Minibinder variants against a TIGR03619 family oxidoreductase

The target is a TIGR03619 family F420-dependent LLM class oxidoreductase from Actinomycetes.

Target sequence, possibly a single domain: MRLGLFGVNTDLCALDPRVAAEVVVAAEQSGWESAWTGEHYALPDPPVPASPARPDTPFLDPFVALGHLAGVTTSLLLGTGVTVVPVHQPVILAKQVASVDRISDGRFLFGIGVGYLEPEFRALGVSINDRGARTDEYLDALQALWTTSSVHYVGPRVAISGVTAEPRPVRPGGPPLHVGGAAPAALRRTVLRAHGWYGWGVDPEQTAAIVTQLAELADNLDRPAELGRLEISVTPPARAALDASLVATYAEAGVDRLIVSPPGRVRRDREALLRFVRDTPAALR

Starting binder sequence: MKFYFLVEYEDDFFVAFTESDKPLTEEQRKEIEKIIKQHGDKGYEVKSLEEAKKLIEKLKEERKNR

Backbone model:
């Protein structure tokens, strides 16, 4: 079981980037495989039922944060868990992804989703109603920007012509793509486009069911061979008591990576967070 | 009309709301509870912010006695 650390751009790590640097250096030295950002540019105030956190919860921009953290690590993989693709301008997004991938020398894992938080979509000037189709179109635009010169891409929502975007990502065609969400369209997107799947807040039984669905879809949709074996990543539910037994149960469910979110009180206390980072890998063995 | 929900998240609480021109249906309430559980532990419908504060105090006291 590989371990990822979630939230390296939130809470205290957002307010004091020197703590974020200490955390990822400690993670790299303590048996963590990867570190992951969350994405919220603005949170509803007052909160709505879909709110993931209090409105005043600090988040750094994920690409700015990962650019910094890539500069202070040498082997730690770095991921977005996840980028809400439809709220980004695709030419700018292509540049941000390529930049983090280059700064990290190919350590970037591009985690994506379609989003869910309507007030945030509204603040960003994007309709939530077509987020799935918009995501698919934007992913095609990213491929065109990363793989061709004098780009010509015209879709229903995006028209790009007569430009070249350098540098390209280190990996031809882009960093490994990890798709989030359990809706039928998200699972199809995973099978047809992605190297991995990222489940948020799913237990081992839910994970096993989703892994079975993904395997059936891969057969039925003729998953492209070049995408390889689908990699399964999960963040457990917030109330899960994560121990070595639960880690083994996730492994039996087909999980390749657990992306662990430290408790909120830990994320707001420097000493508690560093202790959590140093001690958790050994405790989960 | 404003409908208030106390969201329990780890060792913290916050109050969320939604607006509707009509009373929420039972189907809408079930969907809201499902949405809350995507990131939170549990949701409780309350009538006001004052009711939310009383419920927070009650839930915190129950945690100390377990």
């Amino acid at each position: 079981m590989r371990l990822g650390l979630f939230g390296v751009n939130t809470d205290l790590c957002a307010l004091d980037p020197r703590v974020a640097a200490e955390v990822v250096v400690a993670a790299e030295q303590s048996g963590w495989e990867s570190a992951w950002t969350g994405e919220h540019y603005a949170l509803p105030d007052p909160p709505v039922p879909a709110s993931p956190a209090r409105p005043d919860t600090p988040f750094l921009d994920p690409f700015v944060a990962l650019g910094h953290l890539a500069g202070v690590t040498t082997s730690l993989l770095l991921g977005t868990g996840v980028t809400v693709v439809p709220v980004h301008q695709p030419v700018i997004l292509a540049k941000q992804v390529a930049s983090v991938d280059r700064i990290s020398d190919g350590r970037f894992l591009f985690g994506i989703g379609v989003g869910y938080l309507e007030p945030e979509f509204r603040a960003l000037g994007v309709s939530i109603n077509d987020r799935g189709a918009r995501t698919d179109e934007y992913l095609d635009a990213l491929q065109a920007l990363w793989t061709t010169s004098s780009v010509h891409y015209v879709g229903p929502r995006v028209a790009i012509s007569g430009v070249t975007a350098e540098p390209r990502p280190v990996r031809p065609g882009g960093p490994p793509l990890h798709v989030g969400g359990a809706a039928p369209a998200a699972l199809r997107r995973t099978v047809l486009r992605a190297h991995g799947w990222y489940g948020w807040g799913v237990d081992p039984e839910q994970t096993a069911a989703i892994v079975t669905q993904l395997a059936e879809l891969a057969d039925n949709l003729d998953r492209p061979a070049e995408l390889g074996r689908l990699e399964i990543s999960v963040t457990p539910p917030a109330r899960a008591a994560l121990d070595a037994s639960l880690v083994a149960t996730y492994a039996e469910a087909g999980v390749d990576r657990l992306i662990v979110s430290p408790p909120g009180r830990v994320r707001r206390d420097r000493e508690a967070l560093l202790r959590f980072v140093r001690d958790t890998p050994a405790a989960l063995r | 009309m404003k409908f208030y929900f106390l969201v329990e998240y780890e060792d913290d609480f916050f109050v969320a709301f939604t607006e509707s021109d009509k009373p929420l249906t039972e189907e809408q309430r079930k969907e809201i509870e499902k949405i809350i559980k995507q990131h939170g532990d549990k949701g409780y419908e309350v009538k006001s912010l004052e009711e939310a504060k009383k419920l927070i105090e009650k839930l915190k006291e129950e945690r100390k006695n377990r």

All structures and binding effects described here are computed predictions, not experimental measurements.

The first variant carries p.Ala16Pro in the binder's second strand, where alanine rests against target Pro47, Val48 and Pro49. Following this change, the complex shows impaired predicted binding. No reliable pose emerges, but proline lacks an amide hydrogen and restricts the backbone, so it may distort the strand. The starting design remains the template, the best design so far, on which each variant is built.

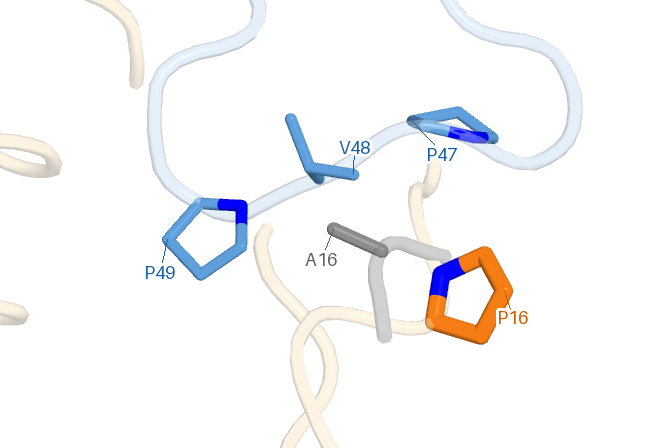
Binder p.Ala16Pro near target Pro47, Val48 and Pro49, with the old side chain gray, the new one orange and target residues blue. The close-ups each come from a single predicted structure, whose polar contacts are dashed; a bond that most other predictions lack is treated as absent in the text.

Next along the strand, p.Phe17Glu replaces a ring that touches target Pro46, at a position whose backbone hydrogen-bonds to that of target Pro47. The variant is expected to surpass the template in binding, and becomes the new template. Glutamate keeps both interactions, so the contacts do not explain the gain. Its charge may suit a partly exposed position at this arginine-rich site.

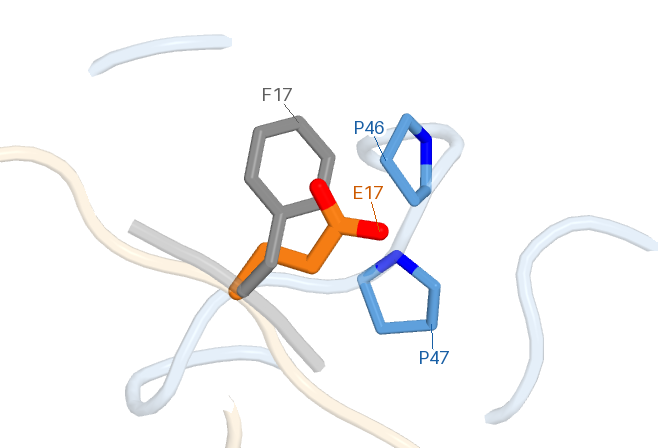
Binder p.Phe17Glu beside target Pro46 and Pro47.

The binder's first helix is altered by p.Ile35Val, where isoleucine meets target Pro49 and Ala50. Its modelled grip stays about as it was, and the template keeps isoleucine. Valine reaches the same residues, which suggests that the missing carbon contributes little.

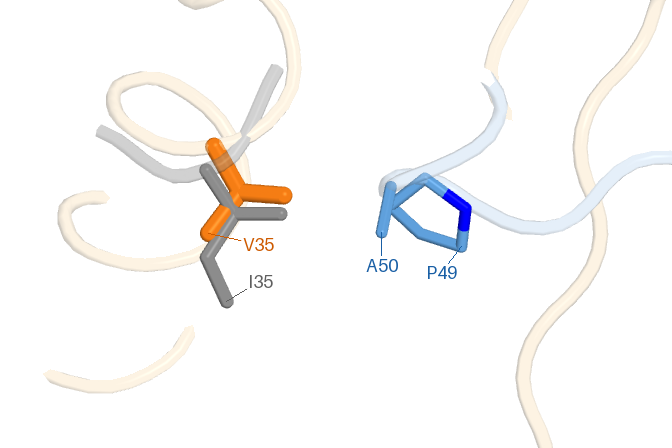
Binder p.Ile35Val beside target Pro49 and Ala50.

In a binder loop, p.Asp41Phe replaces an aspartate lying against target Arg239. Following this change, predicted binding improves greatly, and Phe41 joins the template. The ring contacts target Pro52 and Ala238, while binder His39 trades its hydrogen bond with target Tyr116 for one with the backbone of target Ala50. Covering nonpolar surface across two target loops is probably worth more than placing an acid beside the arginine.

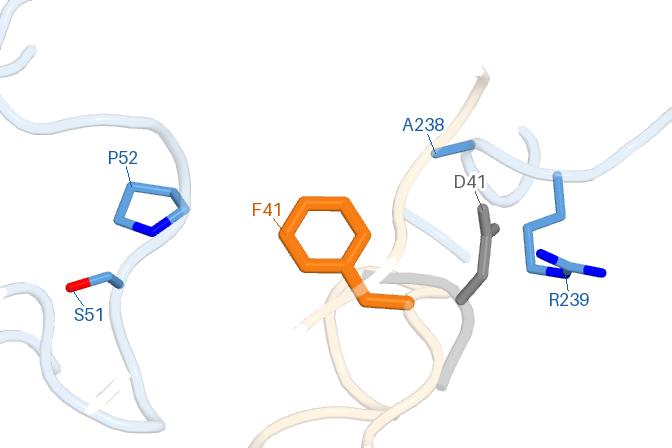
Binder p.Asp41Phe with target Ser51, Pro52, Ala238 and Arg239.

The change p.His39Phe removes that first-helix histidine, which also leans on target Pro52 and Tyr116. The variant is expected to roughly equal the template in binding, so histidine stays. Phenylalanine keeps those neighbors and loses the Ala50 bond, but adds contact with target Trp200 and a backbone hydrogen bond with target Ala238. The gains and the loss may offset each other.

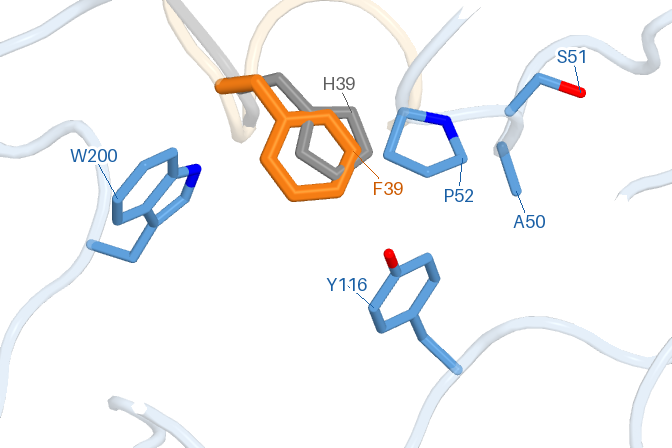
Binder p.His39Phe among target Ala50, Pro52, Tyr116 and Trp200.

With p.Glu17Phe, the original ring replaces the binder glutamate that touches target Pro46 and pairs with the backbone of Pro47. The predicted grip is thereby loosened, and Glu17 is retained. Again the contacts are the same, so the preference may arise from solvation or overall charge.

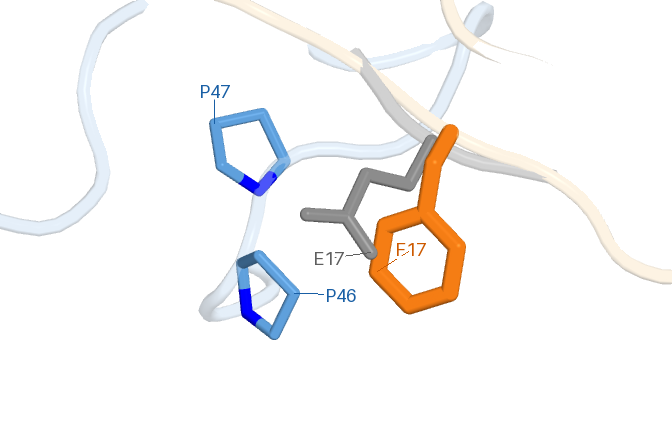
Binder p.Glu17Phe beside target Pro46 and Pro47.

The change p.Ala16Ser adds a hydroxyl to the strand alanine, which in this template sits against target Val48 and Pro49. The complex then shows weaker computed binding, and alanine stays. Serine touches both residues and target Pro47 too, but binder Thr18 loses contact with Pro49. A polar group is probably costly to bury against these nonpolar side chains.

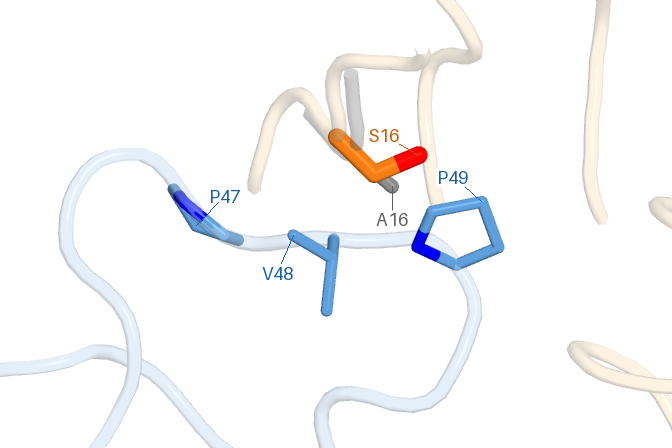
Binder p.Ala16Ser against target Pro47, Val48 and Pro49.

Earlier in the same strand, p.Asp12Leu replaces an aspartate that only grazes target Arg54 and Arg268. Given this change, the variant is expected to fall short of the template in binding, and it is set aside. Leucine lies against Arg268 and binder Asp11 forms a salt bridge to that arginine, while binder Phe41 loses target Ala238. An acid near two arginines likely helps even without close contact.

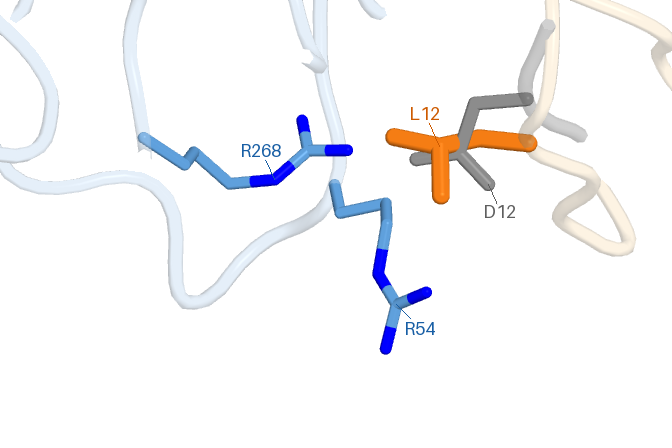
Binder p.Asp12Leu with target Arg54 and Arg268.

The binder is altered by p.Gly40Tyr, at a loop glycine that lightly brushes target Pro237, Ala238 and Arg239. Its modelled grip is greatly loosened, so the template keeps glycine. Tyrosine hydrogen-bonds to the target backbone at Ser51, Pro52 and Ala53. However, binder Phe14 loses target Ser51 and Ala53, and binder Ile35 loses target Pro49. The large ring seems to displace existing packing, and the loop may also need glycine's flexibility.

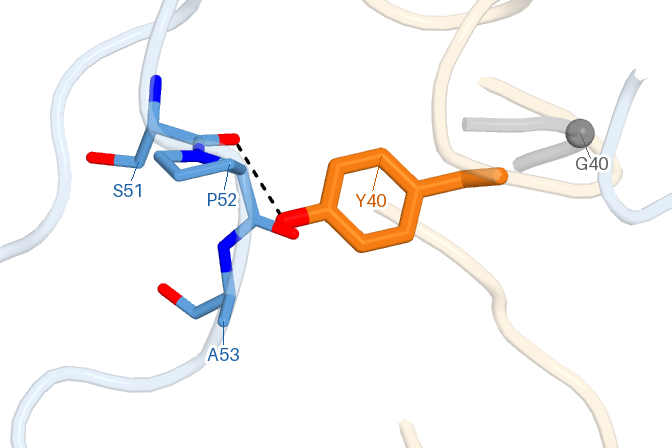
Binder p.Gly40Tyr near target Ser51, Pro52 and Ala53, with the old binder superimposed on the new pose.

The change p.Phe14Tyr extends a second-strand ring nestled among target Pro47, Ser51, Ala53 and Arg54. Following it, predicted binding is impaired, and phenylalanine stays. Tyrosine keeps all these contacts and adds a hydrogen bond to the Ser51 backbone, so the contacts alone do not account for the decline. Stripping water from the hydroxyl may cost more than the bond returns.

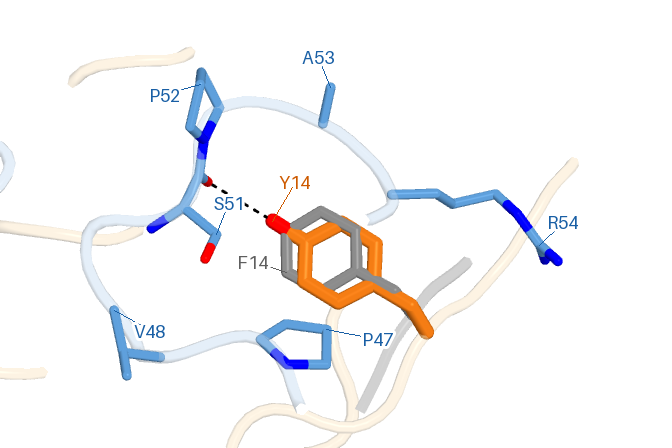
Binder p.Phe14Tyr among target Pro47, Ser51, Ala53 and Arg54.

In the binder's second helix, p.Arg63Gly removes a side chain with no persistent target contact. The variant is expected to bind about as well as the template, and is not carried forward. Glycine makes no lasting contact either, though binder Glu10 loses a salt bridge with target Arg267. Position 63 appears to matter little to the interface.

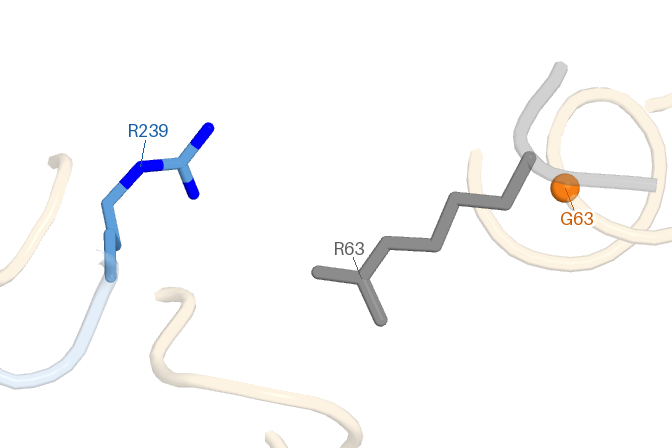
Binder p.Arg63Gly shown with target Arg239.

The change p.Glu17Ser shortens and neutralizes the binder side chain that meets target Pro46. The computed grip slackens, and glutamate is kept. Serine preserves the backbone bond with target Pro47 but no longer reaches Pro46. Taken with the phenylalanine result, this suggests that the position benefits from both reach and a polar or charged tip.

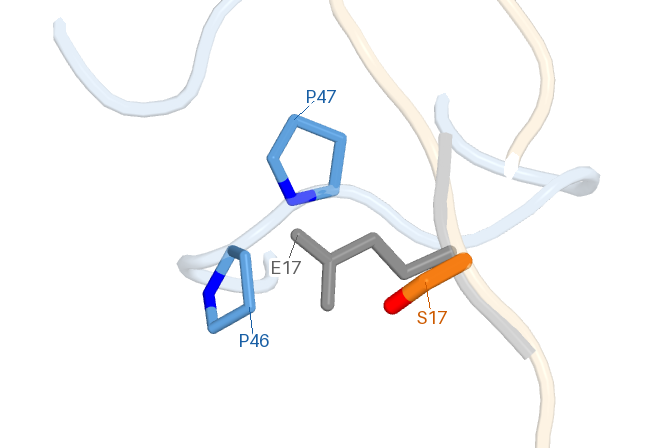
Binder p.Glu17Ser beside target Pro46 and Pro47.

In a binder loop, p.Glu10Asp shortens a glutamate that touches target Ala238 and Pro263, hydrogen-bonds to the Gly264 backbone and forms a salt bridge with Arg267. Following this change, the complex shows improved predicted binding, and Asp10 enters the template. Aspartate keeps only the Pro263 and Gly264 interactions. Elsewhere, binder His39 gains hydrogen bonds with target Trp200 and the Ala238 backbone, and binder Lys42 meets target Arg239. The shorter acid may let these other parts of the binder settle closer.

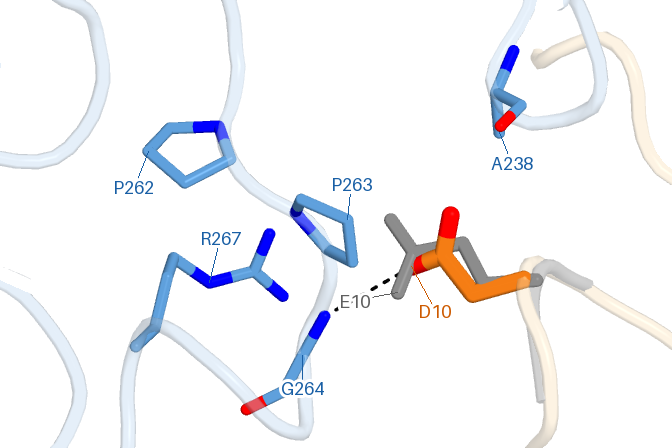
Binder p.Glu10Asp with target Ala238, Pro263, Gly264 and Arg267.

The change p.Phe14Gln puts a flexible amide in place of the ring that contacts target Pro47, Ser51, Ala53 and Arg54. The variant is expected to fall far short of the template in binding, and is dropped. Glutamine reaches only Pro47 and Arg54, binder Phe13 loses its backbone hydrogen bond to Arg54, and the salt bridges of binder Asp11 and Asp12 are disturbed. The nonpolar ring probably both fills this spot and positions the strand.

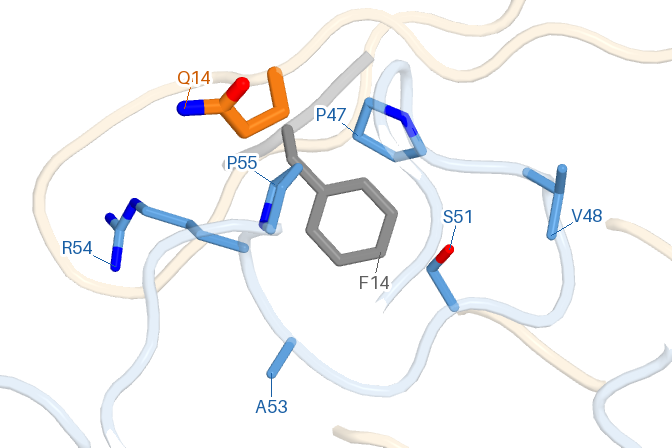
Binder p.Phe14Gln among target Pro47, Ser51, Ala53 and Arg54.

The binder is altered by p.Ala16Lys, where alanine's methyl group faces target Val48 and Pro49. Its predicted grip becomes much looser, and the template stands. Lysine contacts target Pro47, Val48 and Pro49 and hydrogen-bonds to the backbone of Pro49 and Ser51, but binder Asp10 loses target Pro263 and binder Asp12 loses its salt bridge with target Arg268. Fitting a long, charged side chain here likely shifts the binder.

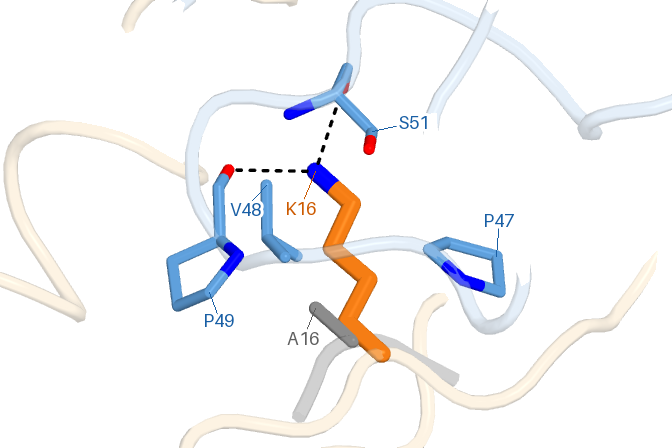
Binder p.Ala16Lys with target Pro47, Val48, Pro49 and Ser51.

The best design overall combines p.Phe17Glu, p.Asp41Phe and p.Glu10Asp. It is predicted to bind far better than the starting design, and its interface is modelled with confidence.

Final binder sequence: MKFYFLVEYDDDFFVAETESDKPLTEEQRKEIEKIIKQHGFKGYEVKSLEEAKKLIEKLKEERKNR

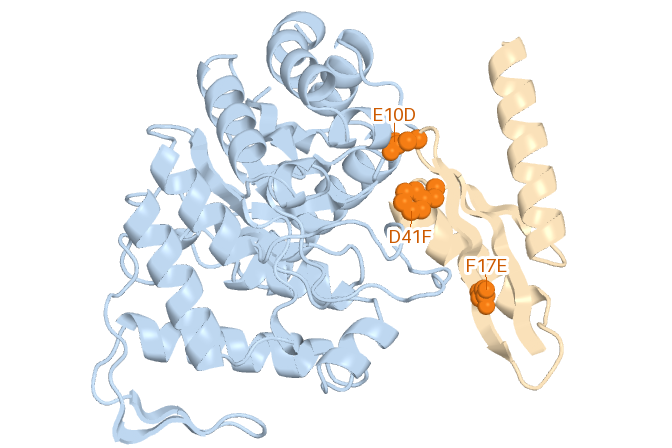
The whole final complex, with the target pale blue, the binder pale orange and side chains that differ from the start as orange spheres.

The predictions favor a binder that fits nonpolar side chains closely around the target's proline-rich loop from Pro46 to Arg54. On the binder's second strand, that means phenylalanine at 14, a small nonpolar alanine at 16, and glutamate rather than phenylalanine or serine at 17. Binder Thr18, Ile32, Ile35 and Ile36 surround target Pro49, with valine tolerated at 35. Phenylalanine at binder position 41, spanning target Pro52 and Ala238, gives the largest predicted gain, and either histidine or phenylalanine serves at 39.

Toward the target's Gly264 and its arginines 54, 265 and 268, the predictions favor acidic binder residues: aspartate over glutamate at 10 and over leucine at 12, with the unvaried Asp11 pairing with target Arg265. They disfavor proline, serine or lysine at binder position 16, polar groups at 14, and a bulky replacement for Gly40. New hydrogen bonds to the target's proline-rich loop are no guarantee of a gain, since binder Tyr14, Lys16 and Tyr40 each make them and each weakens predicted binding.